Fitting a nanobody to YvbK

A tyrosine stands on a strand of the target, beside a stretch of mostly hydrophobic side chains. The target is YvbK, a putative N-acetyltransferase from Bacillota, and the binder is a nanobody of 115 residues. All structures and binding outcomes here come from computation, and none from an experiment.

Target sequence: MKIRKVLENKKAYIDLLLLADEQESMIDKYLERGEMFVLDDDGVKAECVVTKEGDGIYEIKSIAVKPDCQRKGYGKN

Starting nanobody: QLQLVESGGGLVQAGGSMRLSCAASRNIALYTVGWHRQAPGKQRELVAKIFIEFTSYADSVKGRFTISRDNTKNTVYLQMNSLKVEDTAVYYCAAWMYGQPPPYWGQGTQVTVSS

Computed backbone of the complex, before any changes:
């Protein structure tokens, strides 16, 4: 299991992003300026997008886990 | 259920250093993990938190304390440098998911800074 930063082509993970925000237009408001991370555990299973809102301040704009992987405890009990 | 165990506390002289550890019973890579402290007669306060590589600190500890994590060990650390008597407290580890109610707590570890 590895968390890696997505440097290019963040919309390769659009299906995961749409689990967190149902409309692509809402995703577009933060995706380019955000830092995106994916969880890779035999393929990408989760994503998050984080924006820096000030010195020492960050906001999680998106976080989603694939439905089949939620029972594995990646992001919930 | 997620269990958190703090260690590394003890007695230290002012100006000294100490490292606290928070070991989790399972994977916490997508959790926010925070260190809180409670001095006698005071409310528990958040000292530092970490999510992935993003950190935040209370003003009273900025520049002296560093939070870090080792995901291969499911462990979060608090490196405390330039310790002051005012840092004396029970230090608690907590972990939570974004948008969830608070969270799993450890039992706490005592840090005592003597002059």
């Amino acid at each position: 299991m590895k968390i890696r930063k997505v440097l290019e082509n963040k919309k390769a993970y659009i299906d995961l992003l749409l689990l967190a925000d149902e409309q692509e237009s809402m995703i577009d408001k933060y995706l380019e300026r955000g830092e995106m991370f994916v969880l890779d555990d035999d393929g990408v299973k989760a994503e998050c997008v984080v924006t820096k809102e000030g010195d020492g301040i960050y906001e999680i704009k998106s976080i989603a886990v694939k439905p089949d992987c939620q029972r594995k405890g990646y992001g919930k009990n | 259920q997620l269990q958190l165990v703090e260690s590394g506390g003890g007695l230290v002289q002012a100006g000294g250093s100490m490292r606290l550890s928070c070991a989790a019973s399972r994977n916490i890579a997508l959790y926010t993990v925070g260190w809180h402290r409670q001095a006698p007669g005071k409310q528990r306060e958040l000292v530092a938190k970490i999510f992935i590589e993003f950190t935040s600190y209370a003003d009273s500890v900025k520049g002296r304390f560093t939070i870090s994590r080792d995901n291969t060990k499911n462990t979060v650390y608090l490196q405390m440098n330039s310790l002051k008597v005012e840092d004396t407290a029970v230090y608690y580890c907590a972990a939570w998911m974004y948008g969830q109610p608070p969270p799993y707590w450890g039992q706490g570890t005592q840090v005592t800074v003597s002059s």

Numbering runs sequentially along each chain, with no antibody scheme, making that tyrosine target Y58. Every change is to the nanobody, and each mutant is built from and compared with the best design so far, the incumbent.

How does A29Y/Y98L bind compared with the start? A29 in CDR1 grazes target I3, and Y98 in CDR3 rests on target I60 and I63. It is predicted to bind more weakly, so the start remains the incumbent. No reliable pose emerges to show which change is responsible.

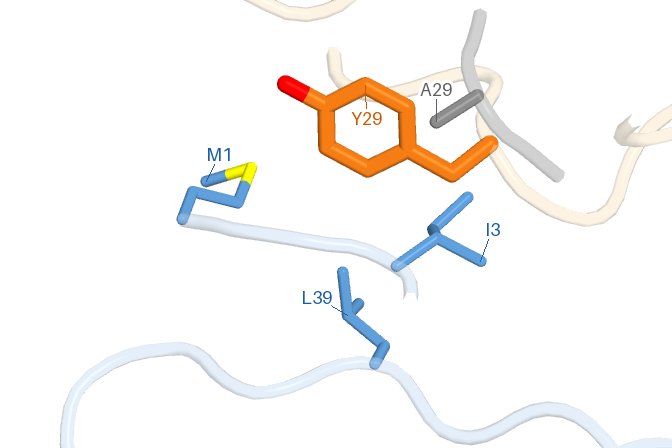
A29Y near target M1, I3 and L39, with the old side chain gray, the new one orange and target residues blue. Each close-up shows one of several predicted models, with close polar atoms joined by dashes; a bond that most other predictions lack is treated as absent in the text.

Is R26Y/Y98I a weaker or stronger partner? R26 hydrogen-bonds to target N77 and the backbone of target G73, while Y98 covers target I60 and I63. Apparently neither: predicted binding is about the same, and the incumbent stays. The pose is uncertain, leaving this tolerance unexplained.

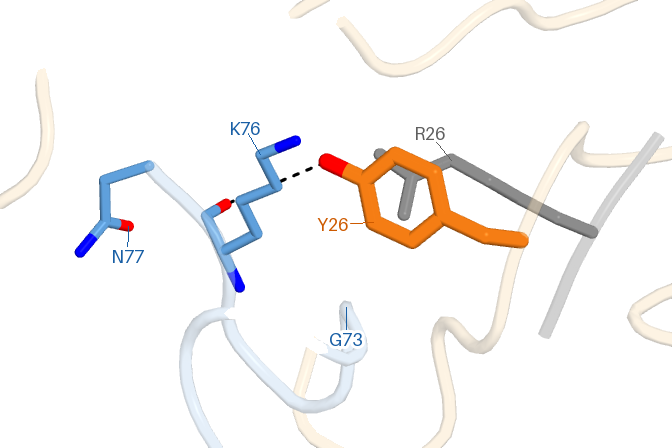
R26Y near target G73, K76 and N77.

Does S56E/M97F impair binding? S56 in CDR2 hydrogen-bonds to the backbone of target G56, and M97 in CDR3 lies against target G75. No, predicted binding improves greatly, and this mutant becomes the incumbent. E56 lies along target I57 and Y58, hydrogen-bonding to the latter's backbone, while F97 reaches target I63 as well as G75. The longer glutamate and the broad hydrophobic ring may both fill the interface better, though their contributions cannot be separated.

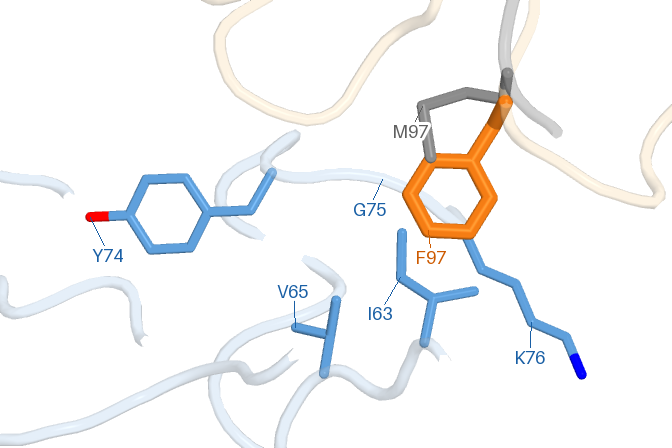
M97F among target I63, V65, Y74, G75 and K76.

How does L30D/I50V compare with the new incumbent? L30 in CDR1 touches target L39, and I50 in CDR2 brushes target Y58. It is predicted to bind far more weakly and is dropped. There is no dependable pose, but placing a charge beside a hydrophobic patch is a plausible cost.

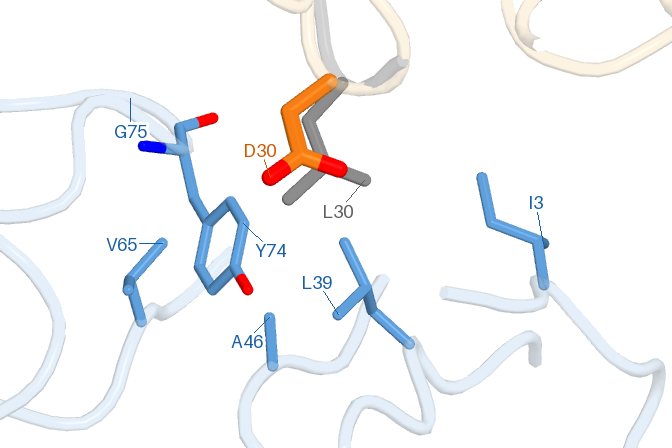
L30D laid onto the earlier design's pose, near target I3, L39 and Y74.

Is F54T/Y98V a weaker or stronger partner? F54 in CDR2 spans target E35, F37, V50 and Y58, and Y98 meets target I60 and I63. Much weaker, the prediction suggests, so the incumbent holds. The mutant cannot be placed with confidence, but short branched side chains probably cover less surface than the rings they replace.

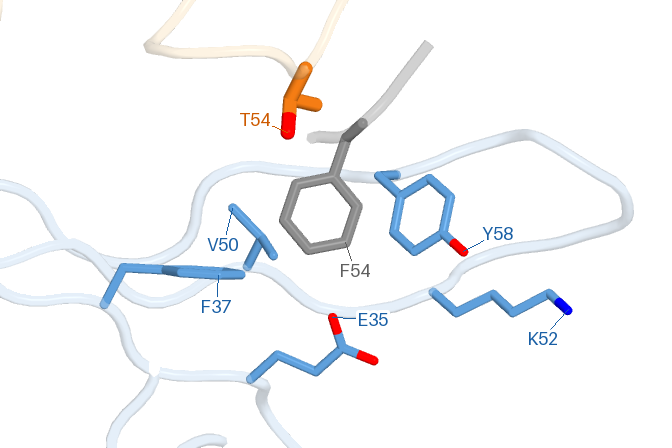
F54T among target E35, F37, V50, K52 and Y58.

Does A29I/T55V impair binding? A29 now touches target M1, while T55 in CDR2 skims target G56 and Y58. No, it improves predicted binding, and both changes carry forward. I29 settles against target I3 and L39, V55 stays peripheral, and F97 gains contact with target V65. Better hydrophobic filling by isoleucine is a likely reason, although valine may also help.

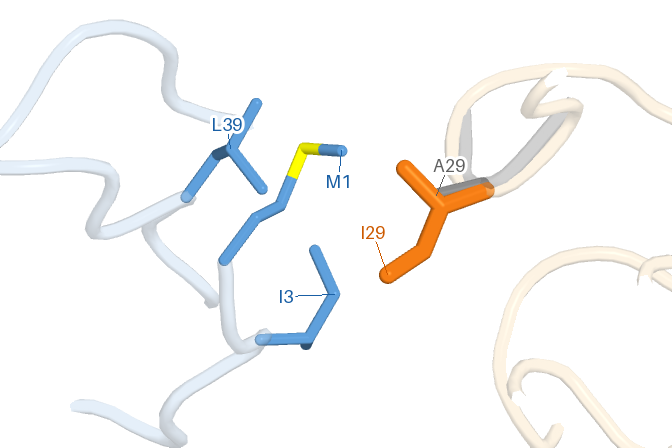
A29I beside target M1, I3 and L39.

How well does L30Y/F51L bind? L30 now leans on target Y74, and F51 in CDR2 lies across target C48, V50, Y58, I60 and I63. Modelled binding is far weaker than the incumbent's, and neither change is kept. No trustworthy pose results. Leucine may underfill the hydrophobic strand surface, or tyrosine may crowd CDR1.

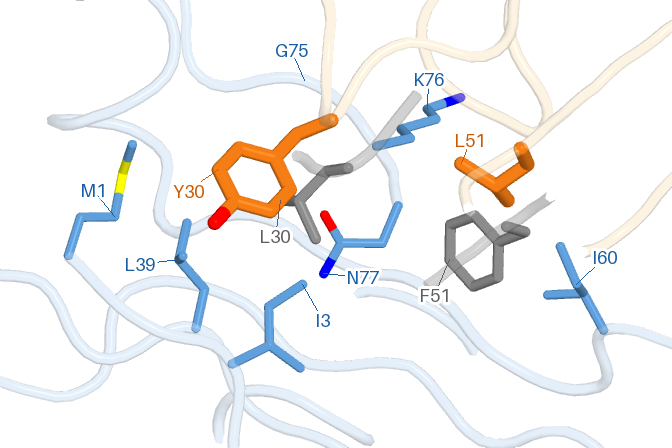
L30Y/F51L with target I3, L39, I60 and G75.

Is F54M/F97Y a weaker or stronger partner? F54 contacts target E35, F37, V50, K52 and Y58, and F97 contacts target I63, V65 and G75. Far weaker, by prediction, so it is set aside. M54 loses target E35 and K52, Y97 trades target V65 for K76, and nanobody N27 leaves target M1. Flexible methionine may be a poor substitute for a flat ring, though this pair alone cannot assign the cost.

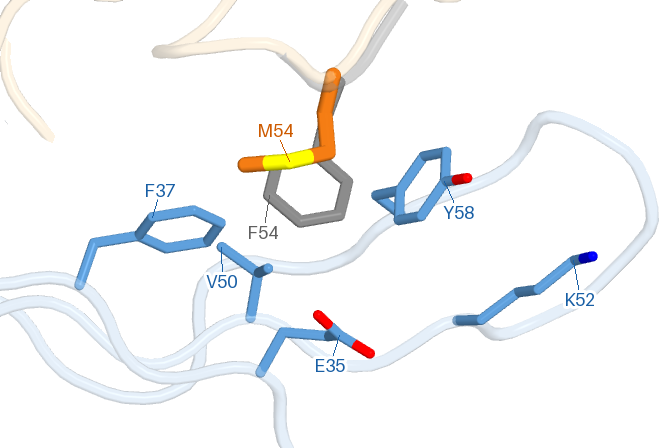
F54M among target E35, F37, V50, K52 and Y58.

Does V55I/E56S impair binding? V55 only grazes target G56 and Y58, whereas E56 rests on target I57 and Y58 and bonds to the tyrosine's backbone. Yes, predicted binding is impaired, and the incumbent stays. Both new residues make only glancing contact, the hydrogen bond disappears, and F97 loses target V65. This suggests that glutamate's reach is useful here.

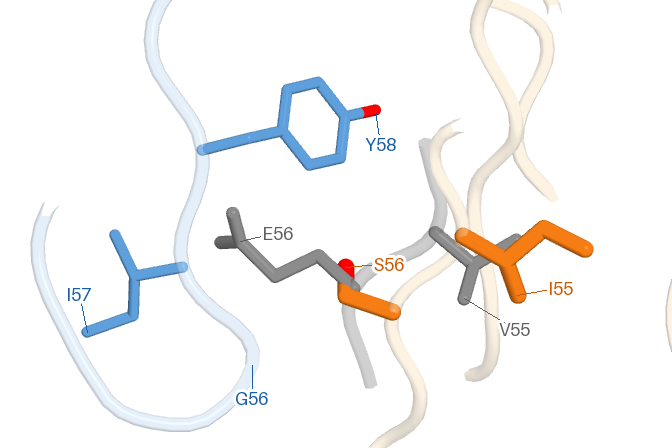
V55I/E56S beside target G56, I57 and Y58.

How does N27E/Y98W compare with the incumbent? N27 in CDR1 touches target M1, and Y98 sits on target I60 and I63. It is expected to bind far more weakly and is discarded. With no reliable pose, the bulk of tryptophan and the added charge are both only possible causes.

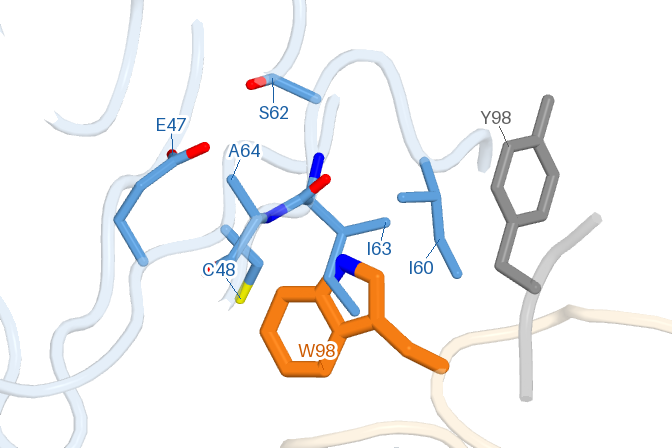
Y98W laid onto the earlier design's pose, near target C48, I60, S62 and I63.

Is I52F/Q100R a weaker or stronger partner? I52 in CDR2 meets target I3 and F37, and Q100 in CDR3 lies against target K76. Much weaker in the computation, so neither change survives. F52 adds target C48, but R100 brings a positive charge close to target K76, E56 loses its backbone bond, and F97 leaves target V65. Charge repulsion, or a larger ring shifting the whole interface, could outweigh the added contact.

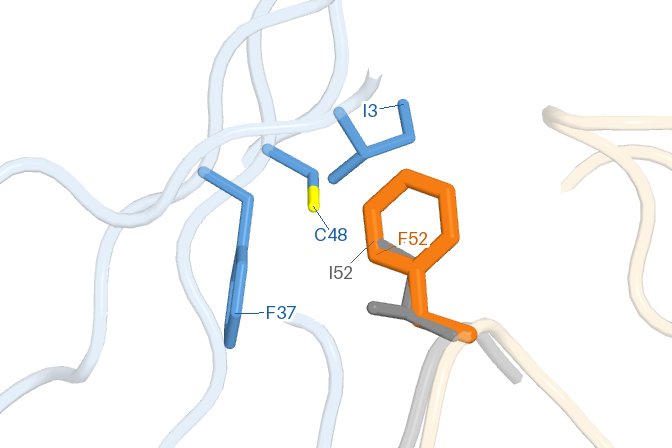
I52F beside target I3, F37 and C48.

Does V55P/E56S impair binding? V55 lies at the edge of target G56 and Y58, next to E56 and its bond to that tyrosine's backbone. Yes, predicted binding is severely impaired, and the incumbent remains. The pose is unresolved, but V55I/E56S shares the serine and suffers less. That points to proline, which restricts the backbone and lacks an amide hydrogen, and so may distort CDR2.

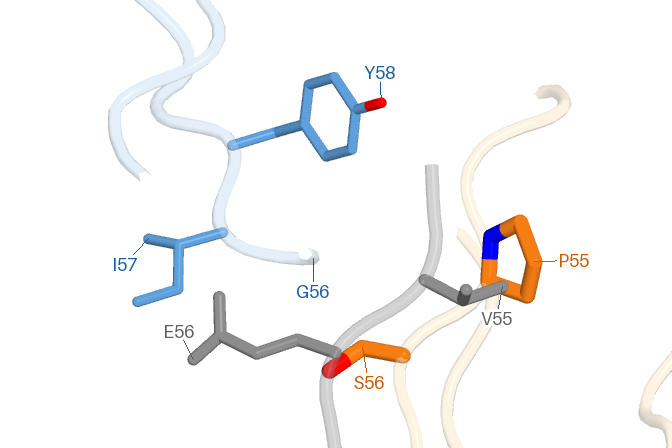
V55P/E56S beside target G56, I57 and Y58.

How does K49P/E53M fare? In CDR2, K49 leans on target Y58, and E53 touches target F37 close to the like charge of target E35. It is predicted to bind far more weakly and is dropped. No convincing pose is found. Removing a repulsion would ordinarily help, so disruption by proline seems likelier, and the effect of E53M alone stays unknown.

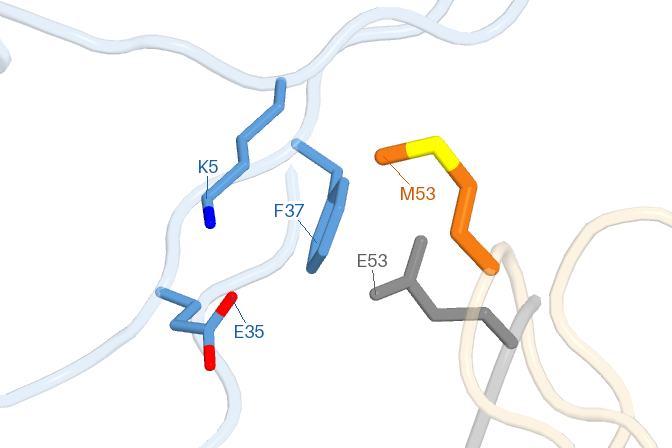
E53M near target K5, E35 and F37.

Is Y98H/Q100V a weaker or stronger partner? Y98 covers target I60 and I63, and Q100 touches target K76. Stronger, the prediction indicates, and it becomes the incumbent. H98 keeps both isoleucines and adds a hydrogen bond to the backbone of target I60, while V100 retains target K76. A compact polar ring may suit hydrophobic side chains bordered by accessible backbone, though valine could share the credit.

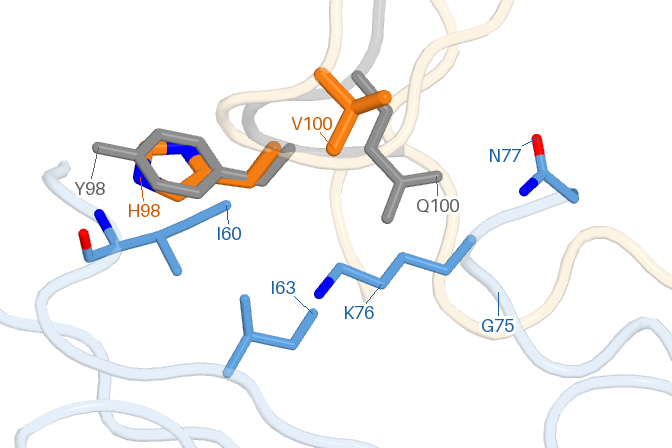
Y98H/Q100V with target I60, I63, G75, K76 and N77.

Does N27M/F97Y impair binding? N27 touches target M1, and F97 now contacts target I63, V65, G75 and K76. No, predicted binding is left about intact, and the incumbent keeps its place. M27 adds target Y74, while Y97 loses target V65. These effects may cancel, or tyrosine may simply be tolerated, which would implicate methionine in the earlier F54M/F97Y loss.

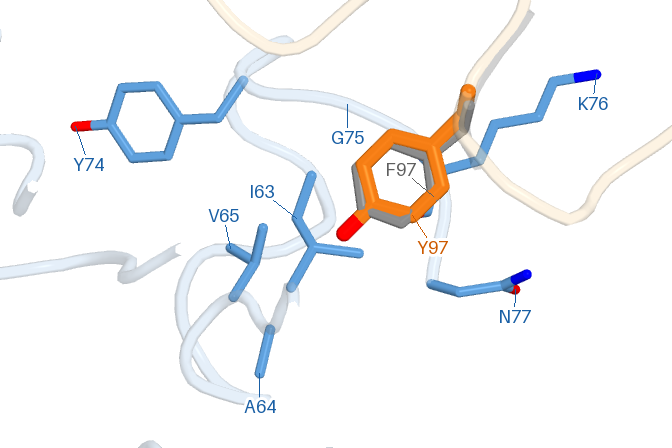
F97Y among target I63, V65, G75 and K76.

How does N27I/I29D compare with the incumbent? N27 meets target M1, and I29 nestles against target M1, I3 and L39. It is predicted to bind more weakly and is not kept. I27 adds target G73 and Y74, and nanobody L30 gains target I3, but D29 retains only target I3. A carboxylate on this hydrophobic patch probably costs more than the new contacts repay.

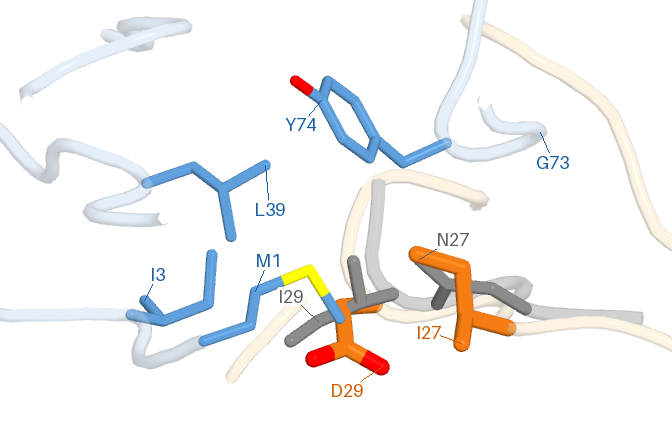
N27I/I29D with target M1, I3, L39, G73 and Y74.

The best design overall carries A29I/T55V/S56E/M97F/Y98H/Q100V. It is predicted to bind far better than the start, with a confidently modelled interface.

Final nanobody: QLQLVESGGGLVQAGGSMRLSCAASRNIILYTVGWHRQAPGKQRELVAKIFIEFVEYADSVKGRFTISRDNTKNTVYLQMNSLKVEDTAVYYCAAWFHGVPPPYWGQGTQVTVSS

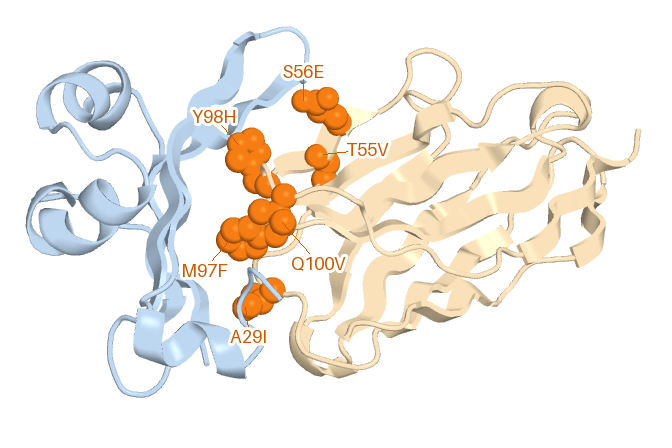
The final complex, with the target pale blue, the nanobody pale orange and side chains that differ from the start as orange spheres.

What, then, does YvbK want from a binder? The predictions favor hydrophobic coverage of its strands. Nanobody F51 and F54 lay aromatic rings over target V50 and Y58, I52 meets target F37, I29 fills the patch at target I3 and L39, and F97 covers target I63 and G75. They also favor residues that combine packing with a bond to the target's backbone, as E56 does at target Y58 and H98 at target I60, along with an uncharged residue at nanobody position 100.

Because the changes come in pairs, the cautions are inferences. In the nanobody, the predictions disfavor aspartate at 29 or 30, losing the rings at 51 or 54, extra bulk at 52 or 98, proline at 49 or 55, and a positive charge facing target K76.